# Nanobody variants against a Salinimicrobium lipocalin-like protein

The target is a lipocalin-like domain-containing protein from Salinimicrobium, possibly a single domain of it.

Target sequence: MKKYLLLLAAFGLFLFSSCSEDDDGGETENSIVATWQLTAVNPTIPGWDLSACDENPEITFSTNGSADWTLYDSENNCAAVSSTGDWVKNSDGTYTITIPDVGEFDGTVNFSGANKFTFNTSVQTFPVVLTFEK

Starting nanobody, numbered sequentially along the chain: QVQLQESGGGLVQAGGSLRLSCAASGTKLDDYLSGWYRQAPGKEREFVAAIDTGGDTNYADSVKGRFTISRDNAKNTVYLQMNSLKPEDTAVYYCAVLLYDGGRFFSNAYWGQGTQVTVSS

The two are predicted to dock like this:
């Protein structure tokens, strides 16, 4: 003998916030995303003399593609001057870094451990190696 | 108007020496970065040597210990002494300067017309 039991199908439309799984896909290589000091420019070029102030220039690369630069103006009592540029890692593995009023720099990044890298680029066609350290 | 004129190129046997000169007019070199580049047939132009305002020098690895850059401020001339020359040094050699134009972070680059260096085996 069948019994009718009227079950209200409890039907909830659950709007799940789609949590992106926190995909901690570790990078297999070091990343420039951090704050770095510019500790060397080789060769020294006009307007890029690091010895003129006690403070080294700093750059912060962010995951959103911003590059925040702080410079120290030796002609104005080493006053801090900040600007915001951009960076991208190109598909060929090179990097493009753009700093307003300074320039656009294409080049290669070579890490020496997690806390130091060199950026091989050019200034007005002169090859220049920039050294960045945490 | 800045002009750069290279001279001193030519044909030399392997193991020989040449001295290149880059005479500047329209500016004084003693306050600027000066350099030498070279371009071999079918290759990109590559850095060879530079001398900065303080007289500090920098060299490509392929020429370290064989080439010497120098500047004579009285003659407004940059030199490249090339010793122990190899056939691989065969190229057109270009002088270049990065001139400070009063901008804090920018300088203008000027190039010479080039001088041929040929090293025979």
């Amino acid at each position: 003998m069948k019994k009718y039991l009227l079950l209200l199908a409890a039907f909830g439309l659950f709007l799940f916030s789609s949590c992106s799984e926190d995909d901690d896909g570790g990078e297999t290589e070091n990343s420039i995303v951090a704050t770095w000091q510019l500790t060397a420019v080789n060769p020294t070029i006009p307007g890029w003399d690091l010895s003129a102030c006690d403070e080294n220039p700093e750059i912060t690369f962010s995951t959103n593609g911003s590059a925040d630069w702080t410079l120290y103006d030796s002609e104005n009592n080493c006053a801090a001057v900040s600007s915001t540029g951009d960076w991208v890692k190109n598909s060929d593995g090179t990097y493009t870094i753009t700093i307003p009023d300074v320039g656009e720099f294409d080049g290669t990044v070579n890490f020496s451990g997690a806390n130091k890298f060199t950026f091989n680029t050019s200034v007005q066609t002169f090859p220049v190696v920039l050294t960045f350290e945490k | 108007q800045v002009q750069l004129q290279e001279s001193g190129g030519g044909l030399v046997q392997a193991g020989g020496s040449l001295r290149l000169s880059c005479a500047a007019s329209g500016t004084k070199l003693d306050d600027y970065l000066s350099g030498w580049y070279r371009q071999a047939p079918g290759k990109e132009r590559e850095f060879v040597a530079a001398i900065d305002t303080g007289g500090d020098t920098n060299y490509a690895d392929s020429v370290k210990g064989r080439f010497t850059i120098s500047r004579d401020n009285a003659k407004n001339t940059v030199y490249l002494q090339m010793n122990s020359l190899k056939p691989e040094d065969t190229a057109v050699y270009y002088c270049a300067v990065l001139l400070y134009d009063g901008g804090r972070f920018f300088s203008n680059a000027y190039w010479g017309q080039g001088t041929q260096v040929t090293v025979s085996s």

All structures and binding outcomes here are computed predictions, not measurements.

## 1. S34N

S34N, in the binder's CDR1, makes binding less likely by the model. Neither the starting design nor this variant can be placed reliably on the target, so no contact explains the difference. Ser34 stays.

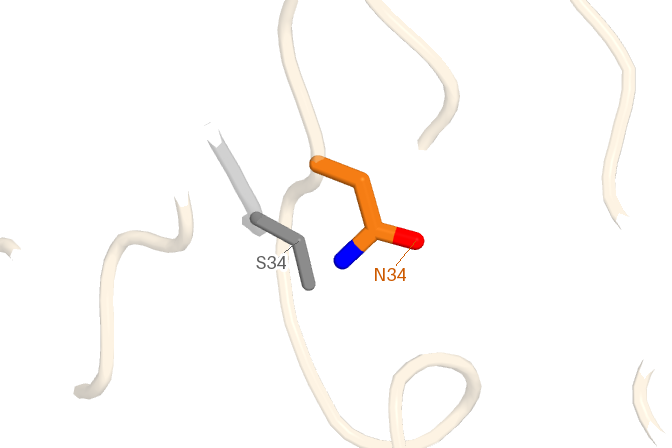
Close-up of S34N, with no target residue near enough to draw; close-ups show the old side chain in gray, the new one in orange and target residues in blue. These views use one predicted model apiece and draw its polar contacts as dashes; some don't hold up in repeat predictions, and the text doesn't count them.

## 2. Y100R

With Y100R in CDR3, the model finds the nanobody more likely to bind. The tyrosine design has no dependable pose, whereas Arg100 lies against the target's Pro46 and Gly47 and forms a salt bridge with Glu75. A long, flexible side chain with a polar tip plausibly suits this acidic loop region better than an aromatic ring. Y100R is carried forward.

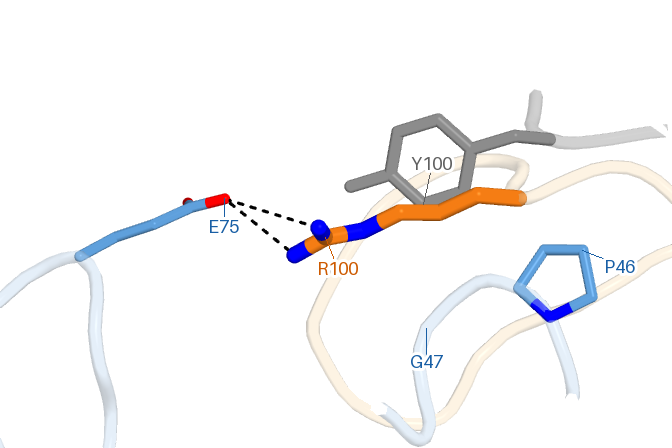
Y100R with target residues Pro46, Gly47 and Glu75.

## 3. D52R

The CDR2 variant D52R is far less likely to bind, by the model, than the best design so far. Asp52 rests against the target's Pro43 and Thr44 and hydrogen-bonds to the Thr44 backbone. With arginine, the complex becomes uncertain. The much longer side chain probably cannot fit here, nor accept a backbone hydrogen bond as a carboxylate can. Asp52 is retained.

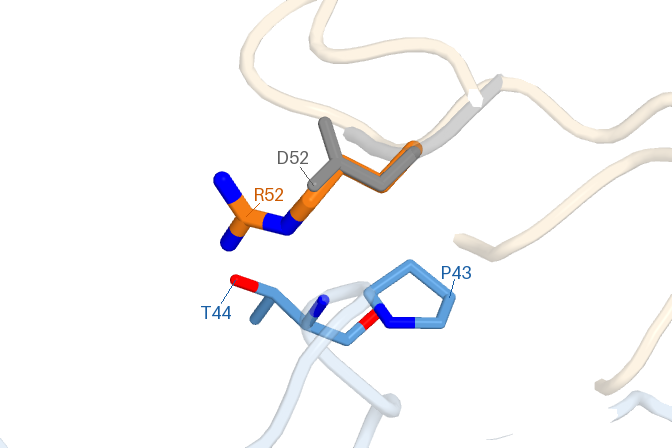
D52R laid onto the earlier design's pose, with target residues Pro43 and Thr44.

## 4. N108D

N108D in CDR3 lowers the modelled likelihood of binding. Asn108 only grazes the target's Gln124, yet the aspartate variant has no reliable placement. So light a contact explains little, although added negative charge may be unwelcome near an acidic target. The mutation is dropped.

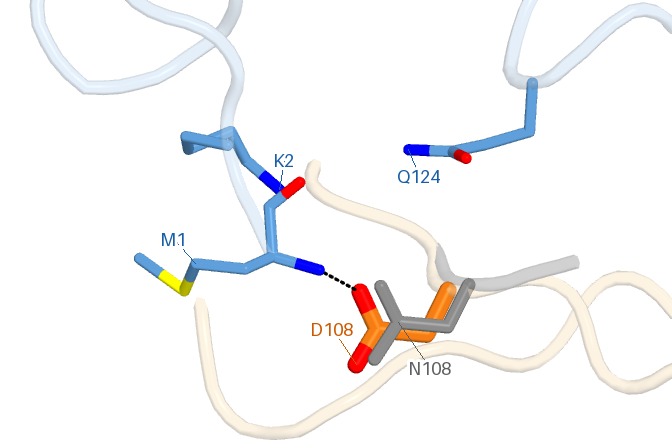
N108D with target residues Met1, Lys2 and Gln124.

## 5. A109V

Binding becomes more likely, by the model, with A109V in CDR3. Ala109 hardly reaches the target's Gln124, while Val109 sits firmly against it. The extra methyl groups appear to close a small gap beside the glutamine. Val109 joins Arg100 in the best design so far.

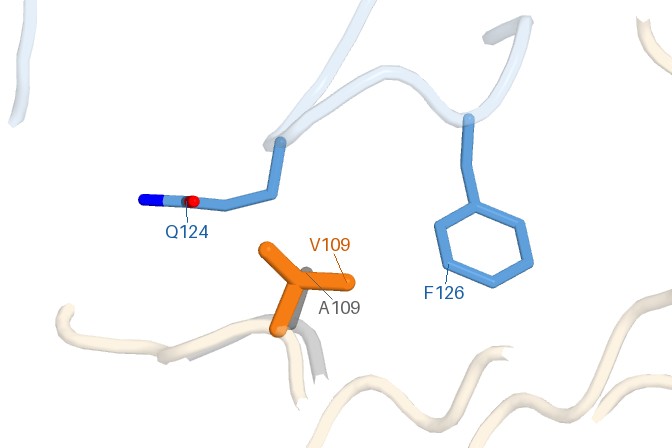
A109V with target residues Gln124 and Phe126.

## 6. G35K

G35K, in CDR1, leaves the nanobody far less likely to bind in the model. Gly35 just brushes the target's Phe126, and the lysine variant has no well-defined pose. Glycine's lack of a side chain probably leaves room for the aromatic ring, room that lysine would fill with bulk and charge. Gly35 stays.

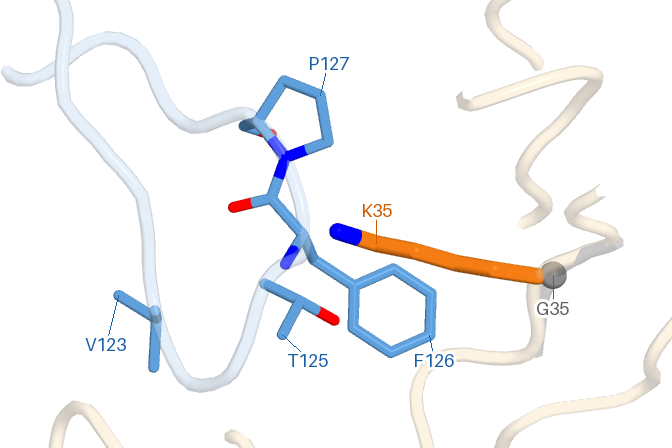
G35K laid onto the earlier design's pose, with target residues Val123, Thr125, Phe126 and Pro127.

## 7. L33M

The model rates the CDR1 variant L33M as much less likely to bind. Leu33 contacts both Pro43 and Phe126 of the target, bridging a loop and a strand. With methionine, the binder is no longer placed with confidence. Both residues are hydrophobic, so the loss suggests that leucine's branched shape matters. Leu33 is kept.

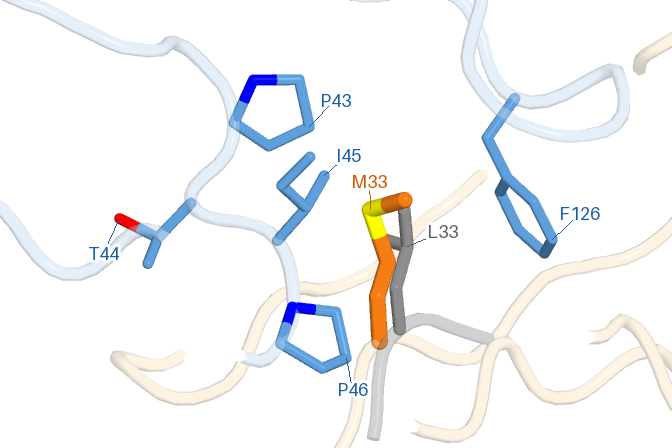
L33M with target residues Pro43, Thr44, Ile45, Pro46 and Phe126.

## 8. S107H

S107H in CDR3 gives a design that is more likely to bind, by the model. Ser107 offers only a hydrogen bond to the backbone of the target's Pro46. His107 keeps this bond, nestles against Ile45, Pro46, Trp48 and Val123, and adds a backbone hydrogen bond with Gln124. A larger polar side chain seems to help by covering some nonpolar surface while still bonding to the loop. S107H is carried forward.

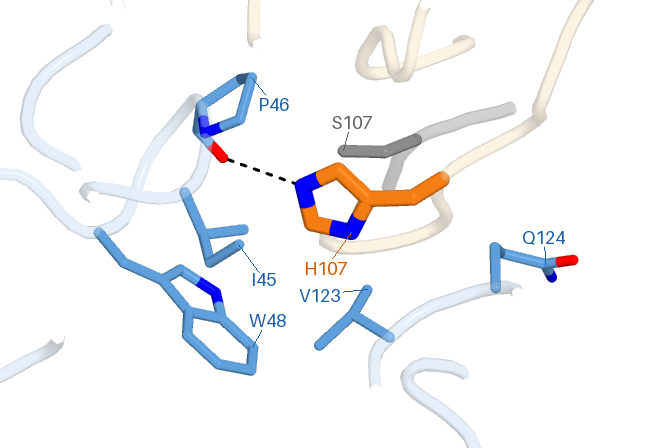
S107H with target residues Ile45, Pro46, Trp48, Val123 and Gln124.

## 9. G103R

With G103R in the binder's CDR3, the modelled likelihood of binding is about unchanged. Neither glycine nor arginine makes lasting contact with the target, which suggests that positive charge alone brings little at a position away from the interface. The best design so far keeps Gly103.

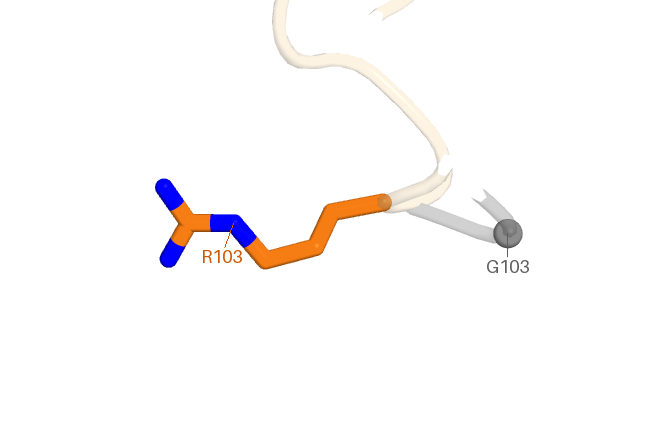
G103R, with the old binder laid onto the new pose and no target residue near enough to draw.

## 10. L98R

L98R in CDR3 makes binding far less likely, according to the model. Leu98 sits among the target's Ile45, Val123, Gln124 and Phe126, a largely nonpolar patch. The arginine variant cannot be docked reliably, probably because its side chain is too long for the space and would also bury a charge. Leu98 remains.

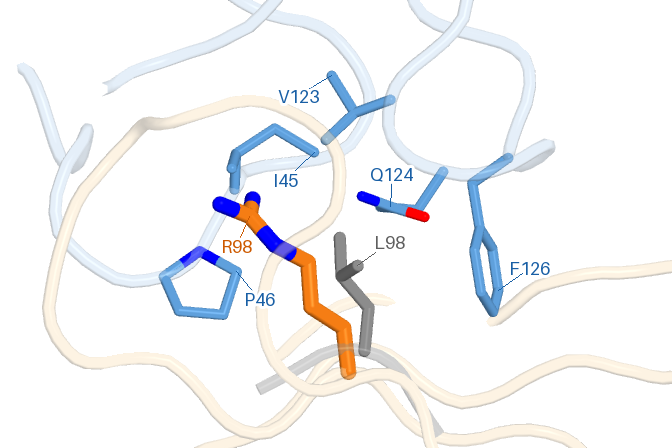
L98R laid onto the earlier design's pose, with target residues Ile45, Pro46, Val123, Gln124 and Phe126.

## 11. L33P

By the model, L33P is far less likely to bind than the best design so far. Leucine's contacts with the target's Pro43 and Phe126 give way to an uncertain pose. Proline probably cannot span the same space, and its ring may also distort the backbone at the end of CDR1. The mutation is not kept.

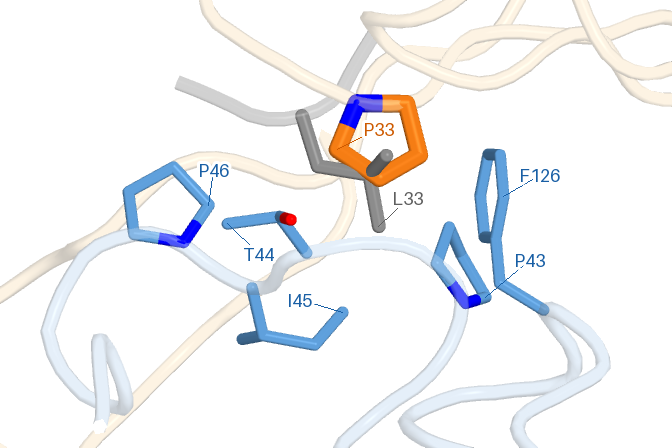
L33P with target residues Pro43, Thr44, Ile45, Pro46 and Phe126.

## 12. L98W

The modelled likelihood of binding falls sharply with L98W. Where leucine fits against the target's Ile45, Val123, Gln124 and Phe126, tryptophan yields no trustworthy complex. Because this replacement is uncharged, it points to limited room as a problem shared with arginine. Leu98 again stays.

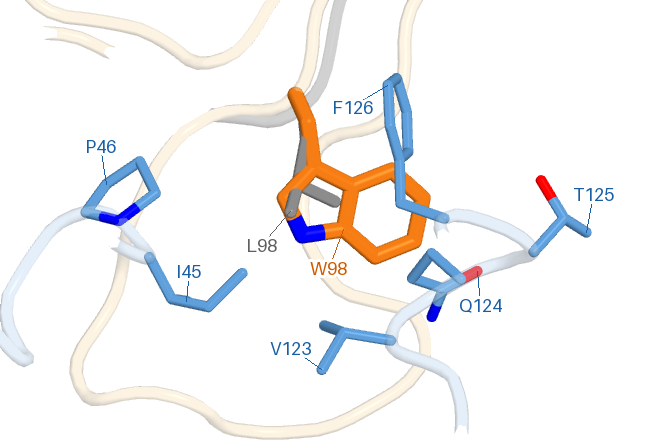
L98W laid onto the earlier design's pose, with target residues Ile45, Pro46, Val123, Gln124, Thr125 and Phe126.

## 13. L33F

L33F leaves the binder much less likely to bind in the model. An aromatic ring could in principle pair with the target's Pro43 or Phe126, both of which Leu33 touches, but the variant has no dependable pose. Together with methionine and proline, this suggests that the site selects for shape as well as hydrophobicity. Leu33 is retained.

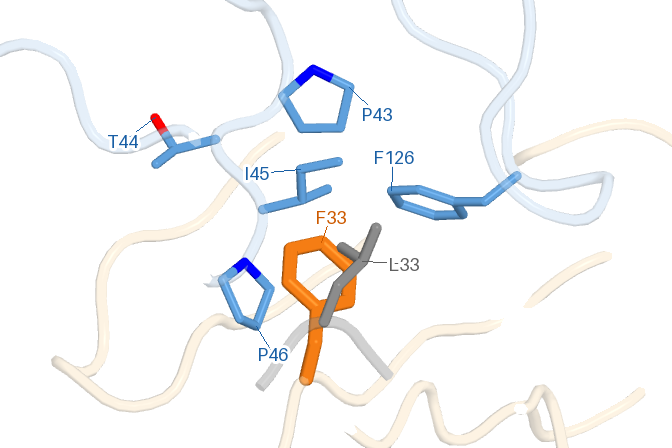
L33F with target residues Pro43, Thr44, Ile45, Pro46 and Phe126.

## 14. R100Q

The R100Q variant is about as likely to bind, by the model, as the best design so far. Gln100 still lies against the target's Pro46 and trades the Glu75 salt bridge for a hydrogen bond to the Gly47 backbone. Nearby, the binder's Arg104 gains contact with Gly47 and a backbone hydrogen bond with Trp48. The binder's Leu98 and His107 lose touch with Val123, and its Phe106 with Asp101.

These shifts appear to balance, so the salt bridge seems replaceable by other polar contacts. Arg100 stays.

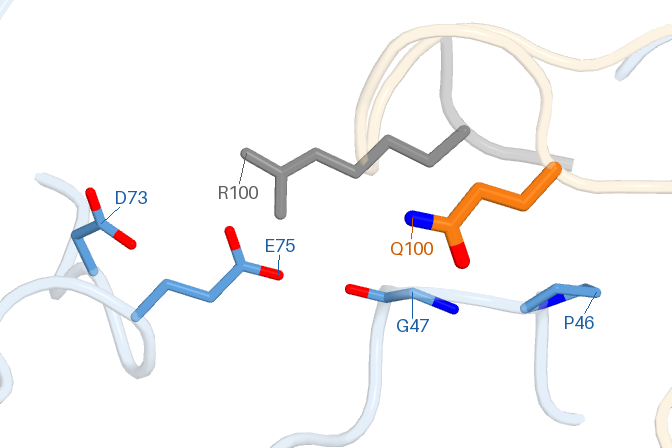
R100Q with target residues Pro46, Gly47, Asp73 and Glu75.

## 15. G54L and F106R

Together, G54L in CDR2 and F106R in CDR3 make the nanobody more likely to bind in the model. Gly54 has no persistent target contact, whereas Leu54 reaches Thr44. Phe106 touches the target's Asp101, and Arg106 touches both Asp101 and Val102.

Leucine may add useful nonpolar contact, and arginine may suit the acidic neighbor, although no salt bridge is seen. Neither mutation is tested alone, so the gain belongs to the pair, and both are carried forward.

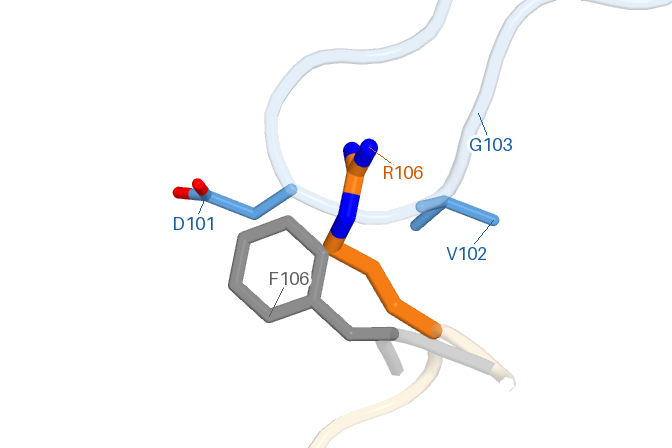
F106R with target residues Asp101, Val102 and Gly103.

## 16. H107N

H107N leaves the modelled chance of binding essentially the same. Asn107 keeps the contact with the target's Pro46 and the hydrogen bond to its backbone, but lacks histidine's interactions with Ile45, Trp48, Val123 and Gln124. Those wider contacts therefore seem dispensable in this design. What histidine and asparagine share, and serine lacks, is that they rest on Pro46 as well as bonding to it. His107 is kept.

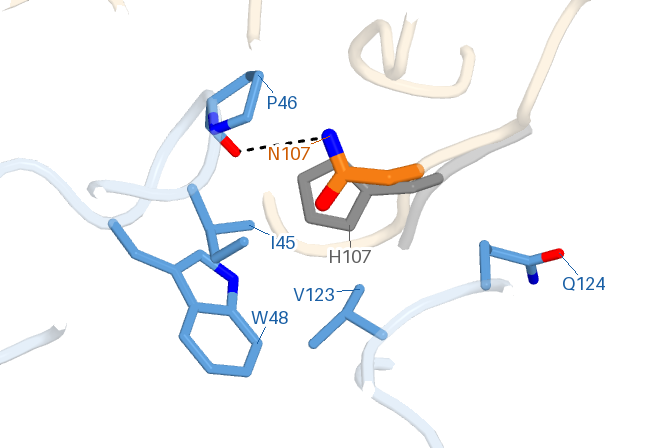
H107N with target residues Ile45, Pro46, Trp48, Val123 and Gln124.

## 17. F105L

With F105L in CDR3, binding is more likely by the model. Phe105 lies against the target's Leu71, Asp73, Val81 and Val102 and makes a backbone hydrogen bond with Trp48, while Leu105 touches only Val102. The binder's Arg106 gains a backbone-to-backbone hydrogen bond with Asp101, and its Arg100 loses contact with Pro46 and Gly47.

The contacts do not readily explain the gain, since more are lost than made. The smaller side chain may let CDR3 settle more comfortably against the target. F105L is carried forward.

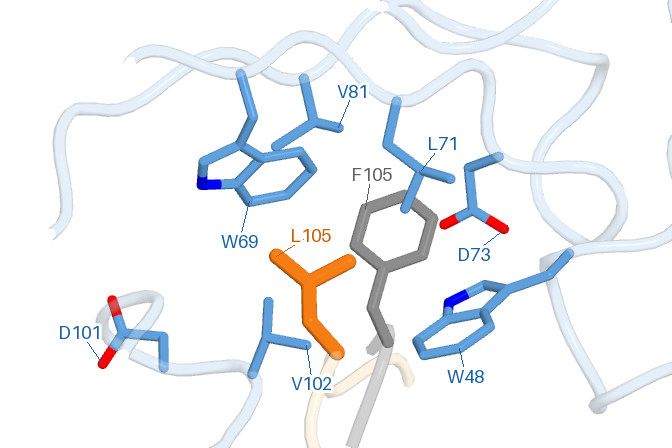
F105L with target residues Trp48, Trp69, Leu71, Asp73, Val81, Asp101 and Val102.

## 18. L33I

The L33I variant is less likely to bind, by the model. Ile33 preserves leucine's contacts with the target's Pro43 and Phe126, but the binder's Asn58 loses its hydrogen bond to Asn42. Branching closer to the backbone may shift the fit enough to disturb that bond. The penalty is milder than for methionine, proline or phenylalanine, but Leu33 stays.

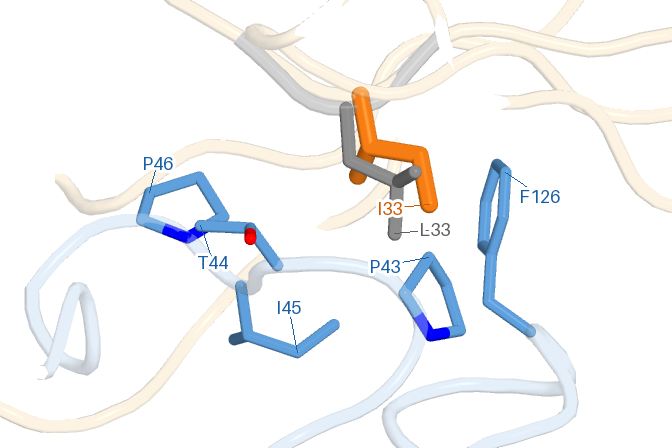
L33I with target residues Pro43, Thr44, Ile45, Pro46 and Phe126.

## Final design and what the target favors

The best design overall is that of variant 17, carrying G54L, Y100R, F105L, F106R, S107H and A109V. By the model, it is far more likely to bind than the starting nanobody, and its interface is predicted with confidence.

Final sequence: QVQLQESGGGLVQAGGSLRLSCAASGTKLDDYLSGWYRQAPGKEREFVAAIDTLGDTNYADSVKGRFTISRDNAKNTVYLQMNSLKPEDTAVYYCAVLLRDGGRLRHNVYWGQGTQVTVSS

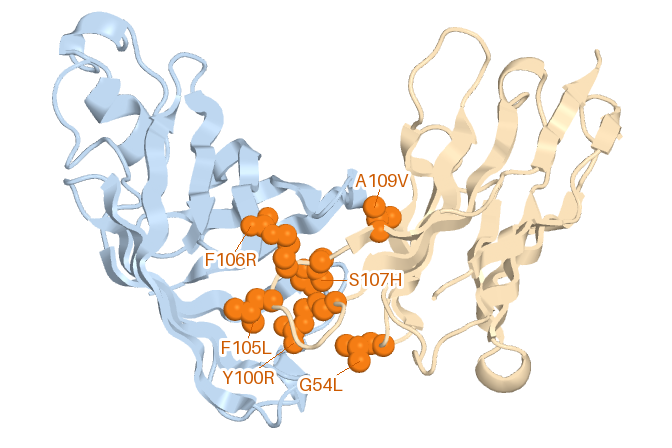
The whole final complex, with the target in pale blue, the binder in pale orange and side chains that differ from the start as orange spheres.

The predictions favor a close nonpolar fit around the target's Phe126 and neighboring Pro43 and Ile45. The binder supplies this through Leu33 and Leu98, with Ala50 and Ala96 also meeting Phe126 and Gly35 apparently leaving it room. Val109 serves better than alanine against Gln124. In the framework, Tyr37 hydrogen-bonds to Thr125 and the Phe126 backbone, and Phe47 rests on Pro127. Neither these framework residues nor the alanines at 50 and 96 are varied.

Along the target's loop, the model favors polar side chains that reach the backbone: Asp52 at Thr44, and histidine or asparagine at binder position 107 against Pro46. The binder's Asn58 bonds to Asn42. Position 100 suits a long polar residue, with arginine forming salt bridges to Asp73 and Glu75 in the final design and glutamine doing about as well where tested. Leucine is preferred to phenylalanine at 105, beside the target's Val102, while Leu54 and Arg106 are supported only as a pair.

The predictions disfavor every tested replacement of the binder's Leu33 and Leu98, long basic side chains at 35 and 52, aspartate at 108 and, with no structural explanation, asparagine at 34. On this acidic target, they favor positive charge only where it fits and has a partner within reach.